Side-chain choices for a nanobody against an Rpn family nuclease

The target is an Rpn family recombination-promoting nuclease, or putative transposase, from Burkholderiaceae, possibly a single domain of it.

Target sequence: MIPPRFLRAVNNARPHGAHRYDLFGPKIGRRLTLFGRLALDLWVRLETDPHVVTYCERPLCIPDAKPPRVVDFWVRTHDDEKLCLVLQTAEARSVAQGGRLFPAFQLWSQTSSLQLQMIHPRELDDPQVLHENRIMMLRYLAGSYARPVEKLTSDVITACSDGATLAELERRFATVDPMLVRSAVFRLVLRGEVACPALAFEPLGPNTHLEPV

Starting nanobody: QVQLQESGGGLVQPGGSLRLSCAASGFTFGAYHMSWVRQAPGEGREWVSGISWDGFWKDYADSVKGRFTIARDNVKNTLYLLMDSLKSDDTAVYYCAKGKSGREITRIDDIDSWGQGTQVTVSS

Computed backbone of the complex, before any changes:
């Protein structure tokens, strides 16, 4: 039996000293509130990773945790479902010394077909170029009203069958607003329907190569 | 052309540890999911572990979870498998496998290139 989806955060109680971010999540089709830069950085990854289908922020509280501890995200991937904990400083230290965090909760998550993934903050330190490319793609999706029609997305996939640069795609679809073409391309990359092998290595631009998956 | 060369296998006693490495060339290593797959004598190939292109998502077969750790170094174009608490059931040829870039990281059917393999033997 598939576990029930987590649809909404357990609460929006702001941790002391945390920055608040109010966002719209394209993958979840709703607004959400995040607290702290690490949650924001993870969210950017979740929204731009073709492996990620959907997610929910702060889906549950860890039972009997002292002090109270909320799970940072539930994530459904194309392969499995995960509960993500972004480790706090003391938690990261404890894990580094061989300690086991929340052992009863870990056991519960394993028997519930939910993999508990502990994320060290350094794992969110992406190369600058990758971070900037992800932000660019999100801006095109969030700032562009145009929902690519099914035909445009199909035509772009077909045009990528032997590889193409972004500039070549914009020329091939010259009767369409270039911003809409670019939004369609980035949507396909984020959904894993078109590959961008240099995403982590080169800024997105006219020479960006796109290829079939 | 894709080249994958495994190393680090050998003979080890039960409870022992090994570190497998896979040197990759001929493709943009950091753009693709990677996997370890093993084949015991007389058996089919079994997916062991996979890691996403950027190293963020890792997954393991239930038979190795908690004992094996997958890692990659996208600067050195190297995939690793750290094997602890080895059992005789872990005896197999271990293959480095190139996946696709995209949605799924754990499917043996998504693997489009394989290395030559390295033998791991666990016996008392």
């Amino acid at each position: 039996m598939i576990p029930p989806r987590f649809l909404r955060a357990v609460n929006n109680a702001r941790p002391h000293g945390a920055h608040r971010y109010d966002l719209f999540g394209p993958k979840i089709g709703r607004r959400l509130t995040l607290f702290g830069r690490l949650a924001l950085d993870l969210w950017v990854r979740l929204e731009t990773d073709p492996h990620v289908v959907t997610y929910c922020e702060r889906p549950l509280c860890i039972p009997d945790a002292k002090p109270p501890r909320v799970v940072d995200f539930w994530v459904r991937t194309h392969d499995d479902e995960k509960l993500c904990l972004v480790l706090q400083t003391a938690e990261a230290r404890s894990v580094a010394q061989g300690g086991r965090l929340f052992p009863a909760f870990q056991l519960w998550s394993q028997t519930s077909s939910l993999q508990l993934q502990m994320i060290h903050p350094r794992e969110l330190d992406d190369p600058q170029v990758l971070h900037e490319n992800r932000i660019m793609m999100l801006r095109y999706l969030a700032g562009s009203y145009a929902r690519p029609v099914e035909k445009l997305t199909s035509d772009v996939i077909t045009a990528c069958s032997d590889g193409a640069t972004l500039a070549e795609l914009e020329r091939r679809f010259a009767t369409v607003d270039p911003m809409l073409v670019r939004s369609a391309v980035f949507r396909l990359v984020l959904r894993g329907e078109v590959a961008c092998p240099a995403l982590a290595f080169e800024p997105l631009g006219p020479n960006t190569h796109l290829e079939p998956v | 052309q894709v080249q994958l060369q495994e190393s680090g296998g050998g003979l080890v006693q039960p409870g022992g540890s090994l570190r497998l490495s896979c040197a990759a060339s001929g493709f943009t290593f950091g753009a693709y999911h990677m996997s370890w797959v093993r084949q015991a004598p007389g058996e089919g190939r079994e997916w062991v572990s996979g890691i996403s292109w950027d190293g963020f998502w890792k997954d393991y077969a239930d038979s190795v979870k908690g004992r094996f750790t997958i890692a990659r170094d996208n600067v050195k174009n190297t995939l690793y498998l750290l094997m602890d608490s080895l059992k005789s059931d872990d005896t197999a040829v271990y293959y480095c496998a190139k996946g696709k870039s995209g949605r799924e990281i754990t499917r043996i059917d998504d693997i489009d290139s394989w290395g030559q393999g390295t033998q791991v033997t666990v016996s008392s």

Numbering is sequential along each chain. The site on the target combines hydrophobic helix and strand residues, including L42, L46 and I119, with loops around H51, D79, E193 and P197. All structures and binding effects described here are computed, with nothing measured. Each trial changes the best design so far, called the reference, and is compared with it.

1. What does E104Y do in CDR3 of the starting nanobody? Predicted affinity is far lower. The glutamate only grazes target H51, H78 and D79, yet with tyrosine the binder has no reliable placement. Such light contacts do not explain so large a loss.

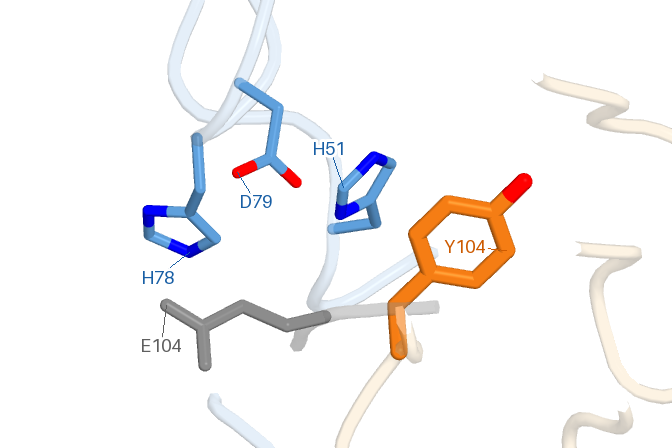
E104Y beside target H51, H78 and D79, with the old side chain gray, the new one orange and target residues blue. These views use one predicted model apiece and draw its polar contacts as dashes; a bond that most other predictions lack is treated as absent in the text.

2. How does W57Q, in CDR2, fare? It is predicted to be severely damaging. The tryptophan lies against target L46, H51, V52, K82, C84 and Q117 and hydrogen-bonds to D49. Glutamine can also donate a hydrogen bond, but no convincing complex emerges, suggesting that the broad ring matters.

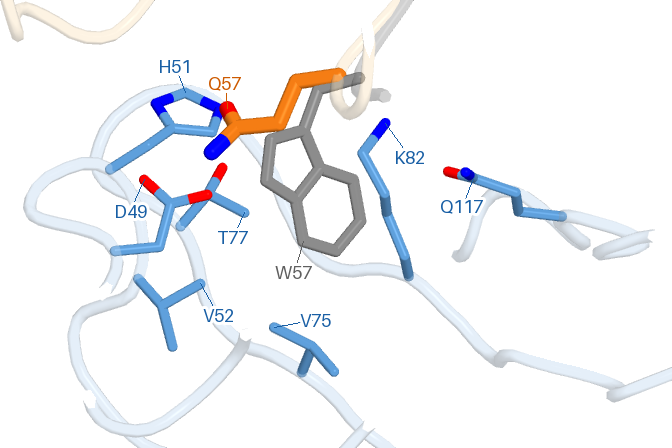
W57Q overlaid on the reference pose, with target D49, H51, V52, K82 and Q117.

3. What happens when G102W puts a large ring in CDR3? Predicted affinity is lower. Glycine brushes target P50 and H51, whereas tryptophan reaches target A195 and V213. The added packing may not repay the loss of glycine's backbone freedom.

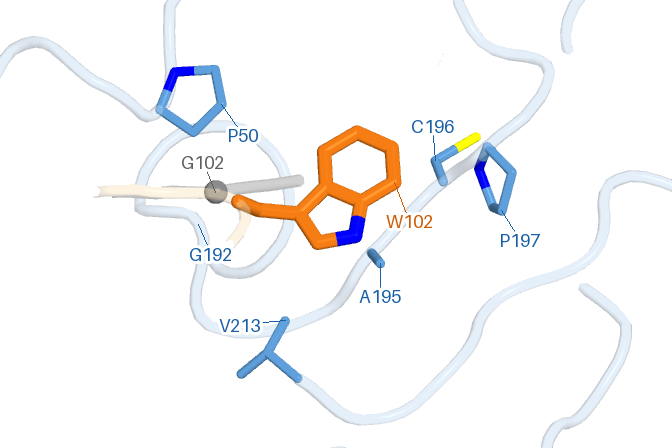
G102W with target P50, A195, P197 and V213.

4. And G99H, near the start of CDR3? The modelled interface improves, and this variant becomes the reference. Neither residue keeps a steady hold on the target. Elsewhere, binder D59 gains a salt bridge to target K82 and binder G102 a backbone hydrogen bond to target H51, although binder D54 nears the like charge of target D126. Histidine may act indirectly, by shaping the loop.

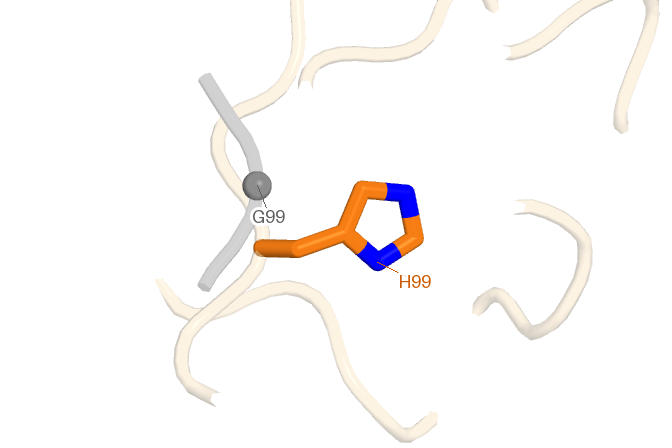
G99H, with no target residue close enough to draw.

5. With H99 carried forward, what does S101D bring to CDR3? It is predicted to diminish binding sharply. Serine lightly touches target G192 and V213, while aspartate leaves the binding mode uncertain. A negative charge may be poorly accommodated beside these nonpolar residues.

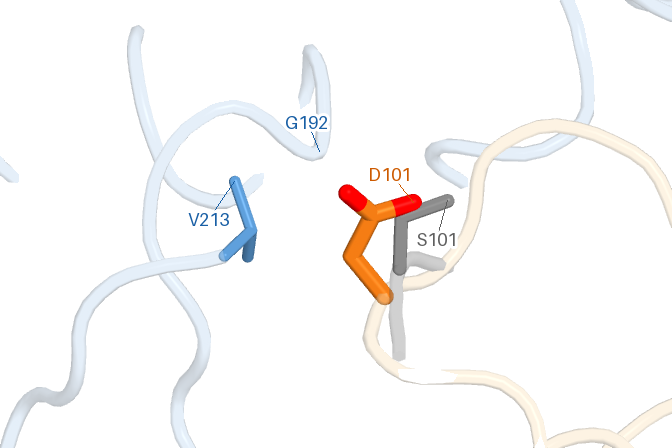
S101D overlaid on the reference pose, near target G192 and V213.

6. How does CDR1 respond to G30H? The modelled interface deteriorates badly. Histidine rests against target F201, which glycine hardly reached, and binder W57 and R103 gain contacts. But binder T28, A31 and W53 lose their packing with target F201, P197 and L130, respectively, so making room for the ring seems to unseat its neighbours.

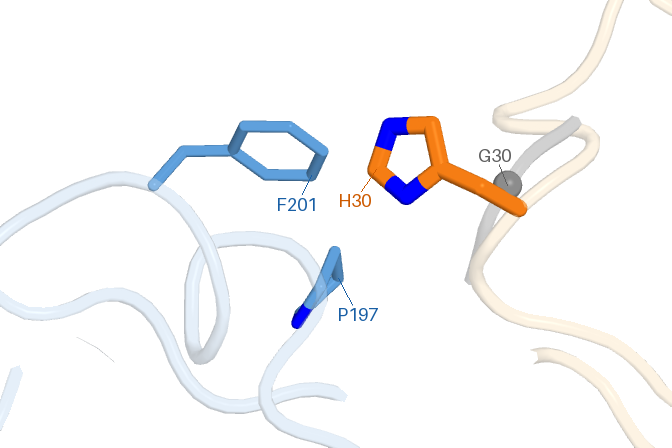
G30H beside target P197 and F201.

7. What if I105E makes a hydrophobic CDR3 position acidic? Predicted affinity is much lower. Isoleucine leans on target H51 while its backbone hydrogen-bonds to target D79. Glutamate yields no dependable complex, plausibly because it gives up that packing and brings like charges together.

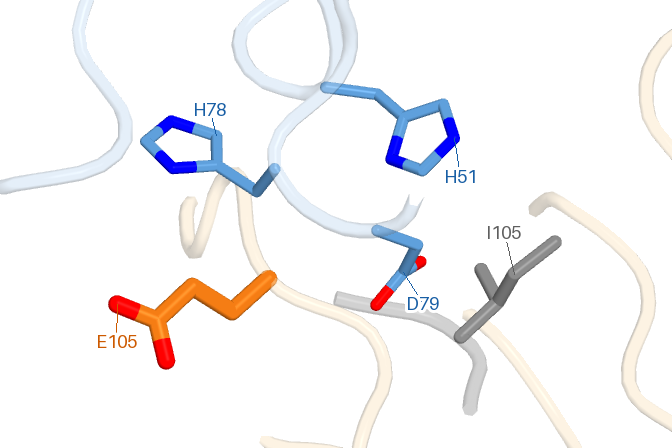
I105E overlaid on the reference pose, with target H51, H78 and D79.

8. What comes of enlarging a CDR1 side chain with A31L? The change is predicted to be highly damaging. Alanine fits against target P197, and with leucine the nanobody cannot be placed with confidence. There may be room for little more than a methyl group.

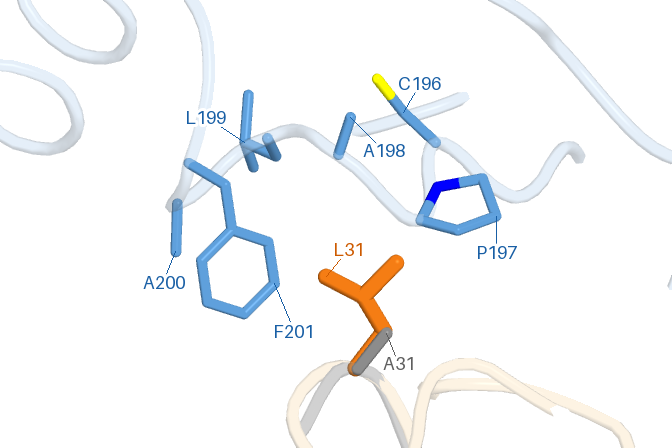
A31L overlaid on the reference pose, along target C196 to F201.

9. How does a smaller aromatic ring do, in W57H? Predicted affinity is far lower. Tryptophan's broad packing and its hydrogen bond to target D49 give way to an undefined binding mode. Taken with the glutamine variant, this suggests a need for tryptophan's large nonpolar surface.

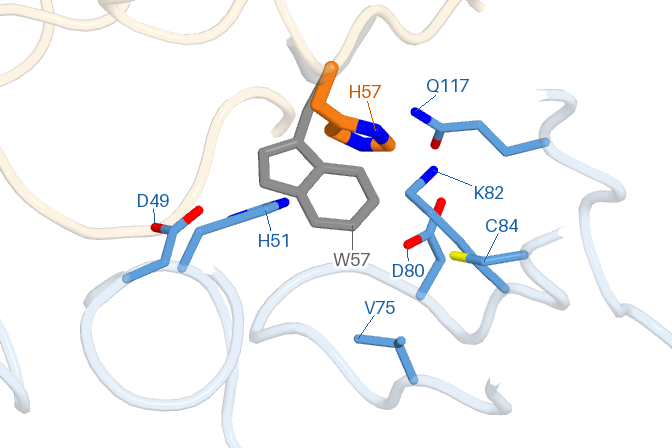
W57H overlaid on the reference pose, with target D49, H51, K82, C84 and Q117.

10. What follows when R103Q removes a CDR3 charge? This is predicted to diminish binding greatly. In the reference, arginine lies along target H78 and G192, its backbone bonded to target H51. Glutamine gives no trustworthy pose, perhaps lacking the reach or charge that suits this spot near target E193.

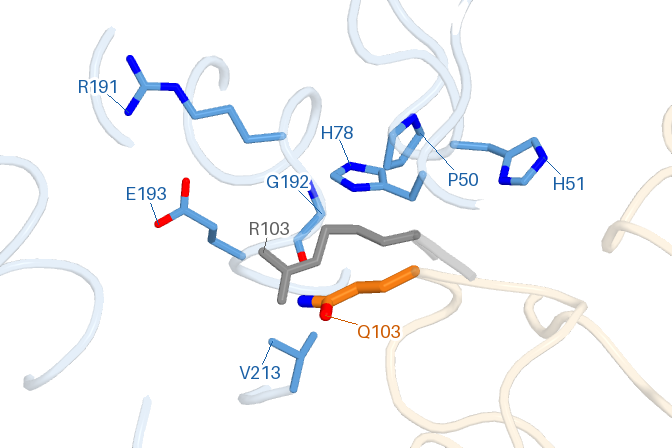
R103Q overlaid on the reference pose, with target H51, H78, G192 and E193.

11. And a hydrophobic residue there, R103L? Predicted affinity is again much lower. Leucine could in principle mimic arginine's hydrocarbon stem against target H78, but no clear binding arrangement results. Nonpolar packing alone appears insufficient.

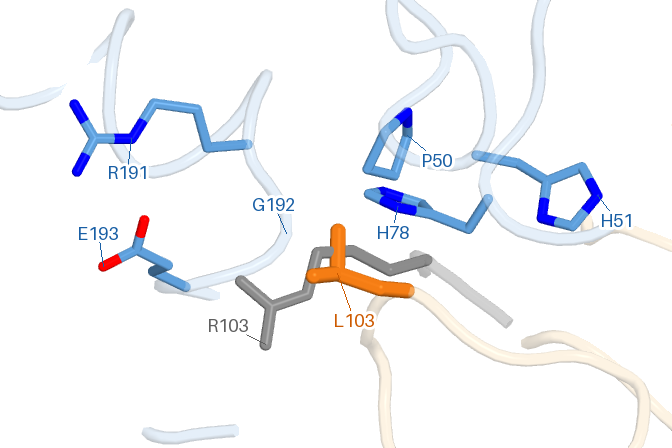
R103L among target H51, H78, G192 and E193.

12. What does a positive charge do in I105K? The modelled interface deteriorates steeply. Lysine merely skims target H51, H78 and D79, without isoleucine's packing or backbone hydrogen bond, and binder T28, A31 and W53 lose packing too. Since both charges fare poorly, hydrophobic shape probably matters here, despite the nearby acid.

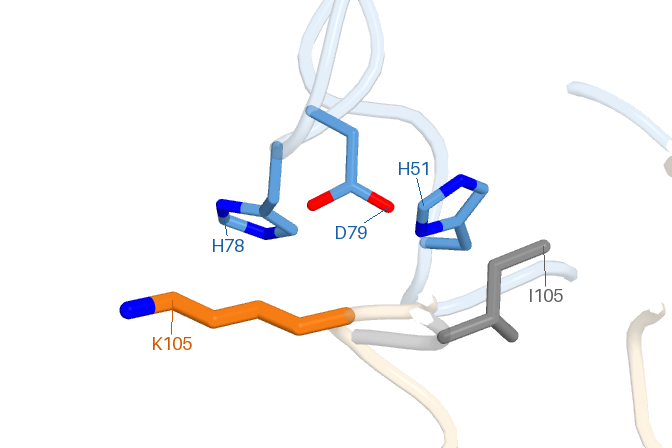
I105K beside target H51, H78 and D79.

13. How does the branched side chain of R103I fare? It is predicted to be very damaging. Isoleucine keeps the backbone bond to target H51 and the packing with H78 and G192. However, binder A31 leaves target P197, and the D59 and G102 bonds gained with H99 disappear. Preserving local contacts need not preserve the wider interface.

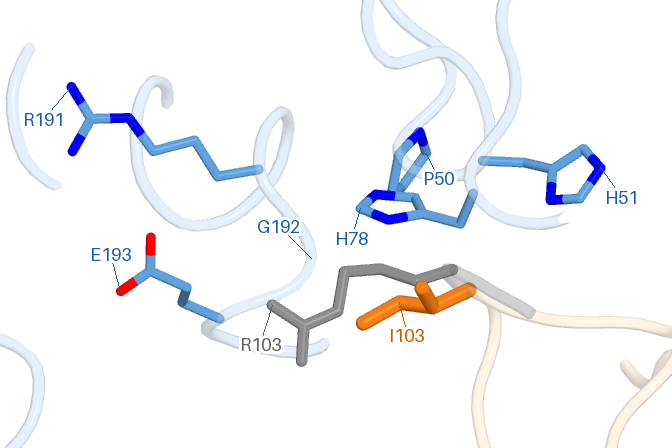
R103I with target H51, H78, G192 and E193.

14. What does E104Y do now that the reference carries H99? It is predicted to boost binding, and joins the reference. Tyrosine settles against target H78 and D79, which glutamate only grazed, and removes a negative charge beside that aspartate. Binder R103 trades packing with target G192 for a salt bridge to E193 and a hydrogen bond to the R191 backbone. Only H99 separates this variant from that of trial 1, so the predicted benefit depends on it, perhaps through loop shape.

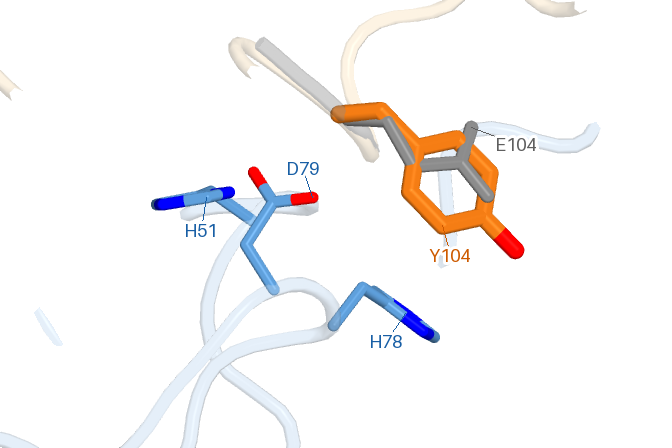
E104Y beside target H51, H78 and D79.

15. With H99 and Y104 in place, what is the effect of R107L in CDR3? Predicted affinity is far lower. Arginine scarcely meets target D79, and leucine has no lasting contact, but the nanobody shifts. Binder F56 loses its backbone bond to target Q117, while binder W57 and Y104 lose packing with target C84 and D79, respectively. Arginine may help hold the loop in position.

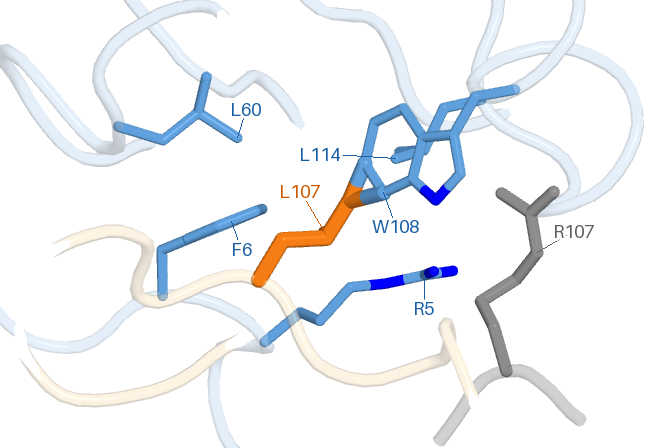
R107L, with the old binder overlaid on the new pose, near target R5, F6, L60, W108 and L114.

16. What about a polar ring, in R103Y? The modelled interface deteriorates. Tyrosine sits against target P50 and H78 and keeps the hydrogen bonds to H51 and R191, but cannot form the E193 salt bridge. Binder A31 and W53 also lose packing. Its length and polar tip may explain why the setback is milder than others at this position.

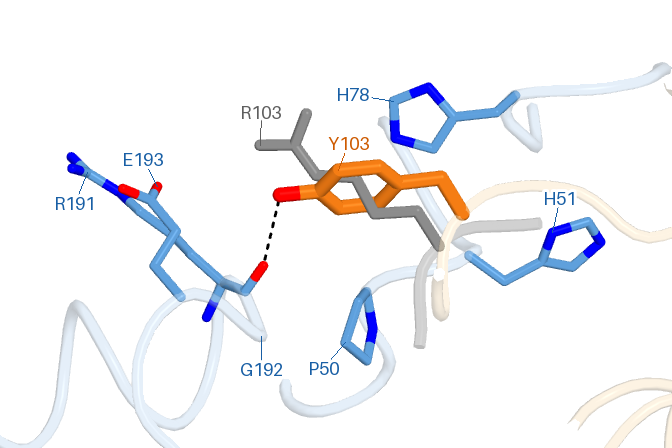
R103Y among target P50, H51, H78, R191 and E193.

17. And a short polar side chain, R103T? It is predicted to diminish binding drastically. Arginine reaches target R191 and E193, while threonine, probably too short for either, leaves the complex unresolved. The reference keeps arginine.

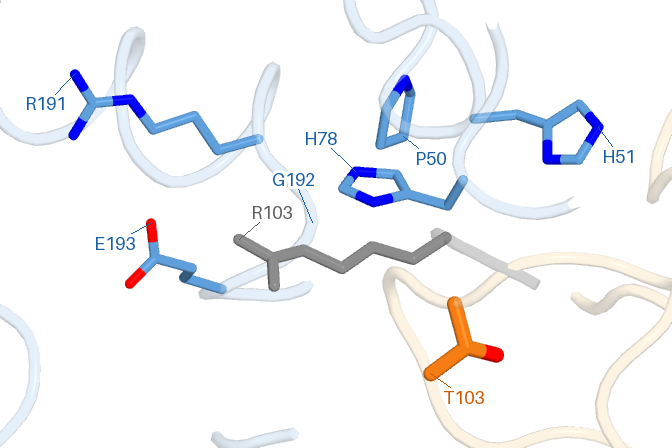
R103T overlaid on the reference pose, with target H51, H78, R191 and E193.

The best design overall is G99H/E104Y, with a confidently modelled interface and far higher predicted affinity than the start.

Final sequence: QVQLQESGGGLVQPGGSLRLSCAASGFTFGAYHMSWVRQAPGEGREWVSGISWDGFWKDYADSVKGRFTIARDNVKNTLYLLMDSLKSDDTAVYYCAKHKSGRYITRIDDIDSWGQGTQVTVSS

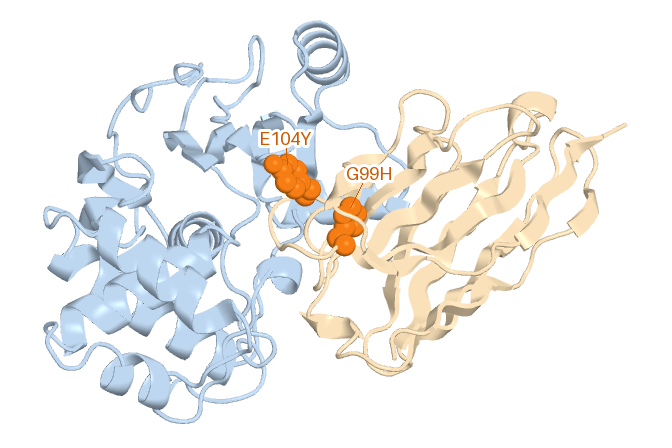
The whole complex, with the target pale blue, the binder pale orange and the G99H/E104Y side chains as orange spheres.

The predictions favor large aromatics in CDR2. Binder W57 combines broad packing with a hydrogen bond to target D49. Binder F56 covers target L42, I119 and L124, W53 meets target L130 and A200, and binder D54 and D59 pair with target R45 and K82, though these four binder positions were not varied.

In CDR3, they favor long, positive R103 facing target E193, hydrophobic I105 against target H51, and aromatic Y104 on target H78 and D79, provided H99 accompanies it. They argue against shrinking binder W57, replacing R103, adding bulk at G30, A31 or G102, making S101 acidic or giving I105 either charge. They also favor keeping R107, although it hardly touches the target.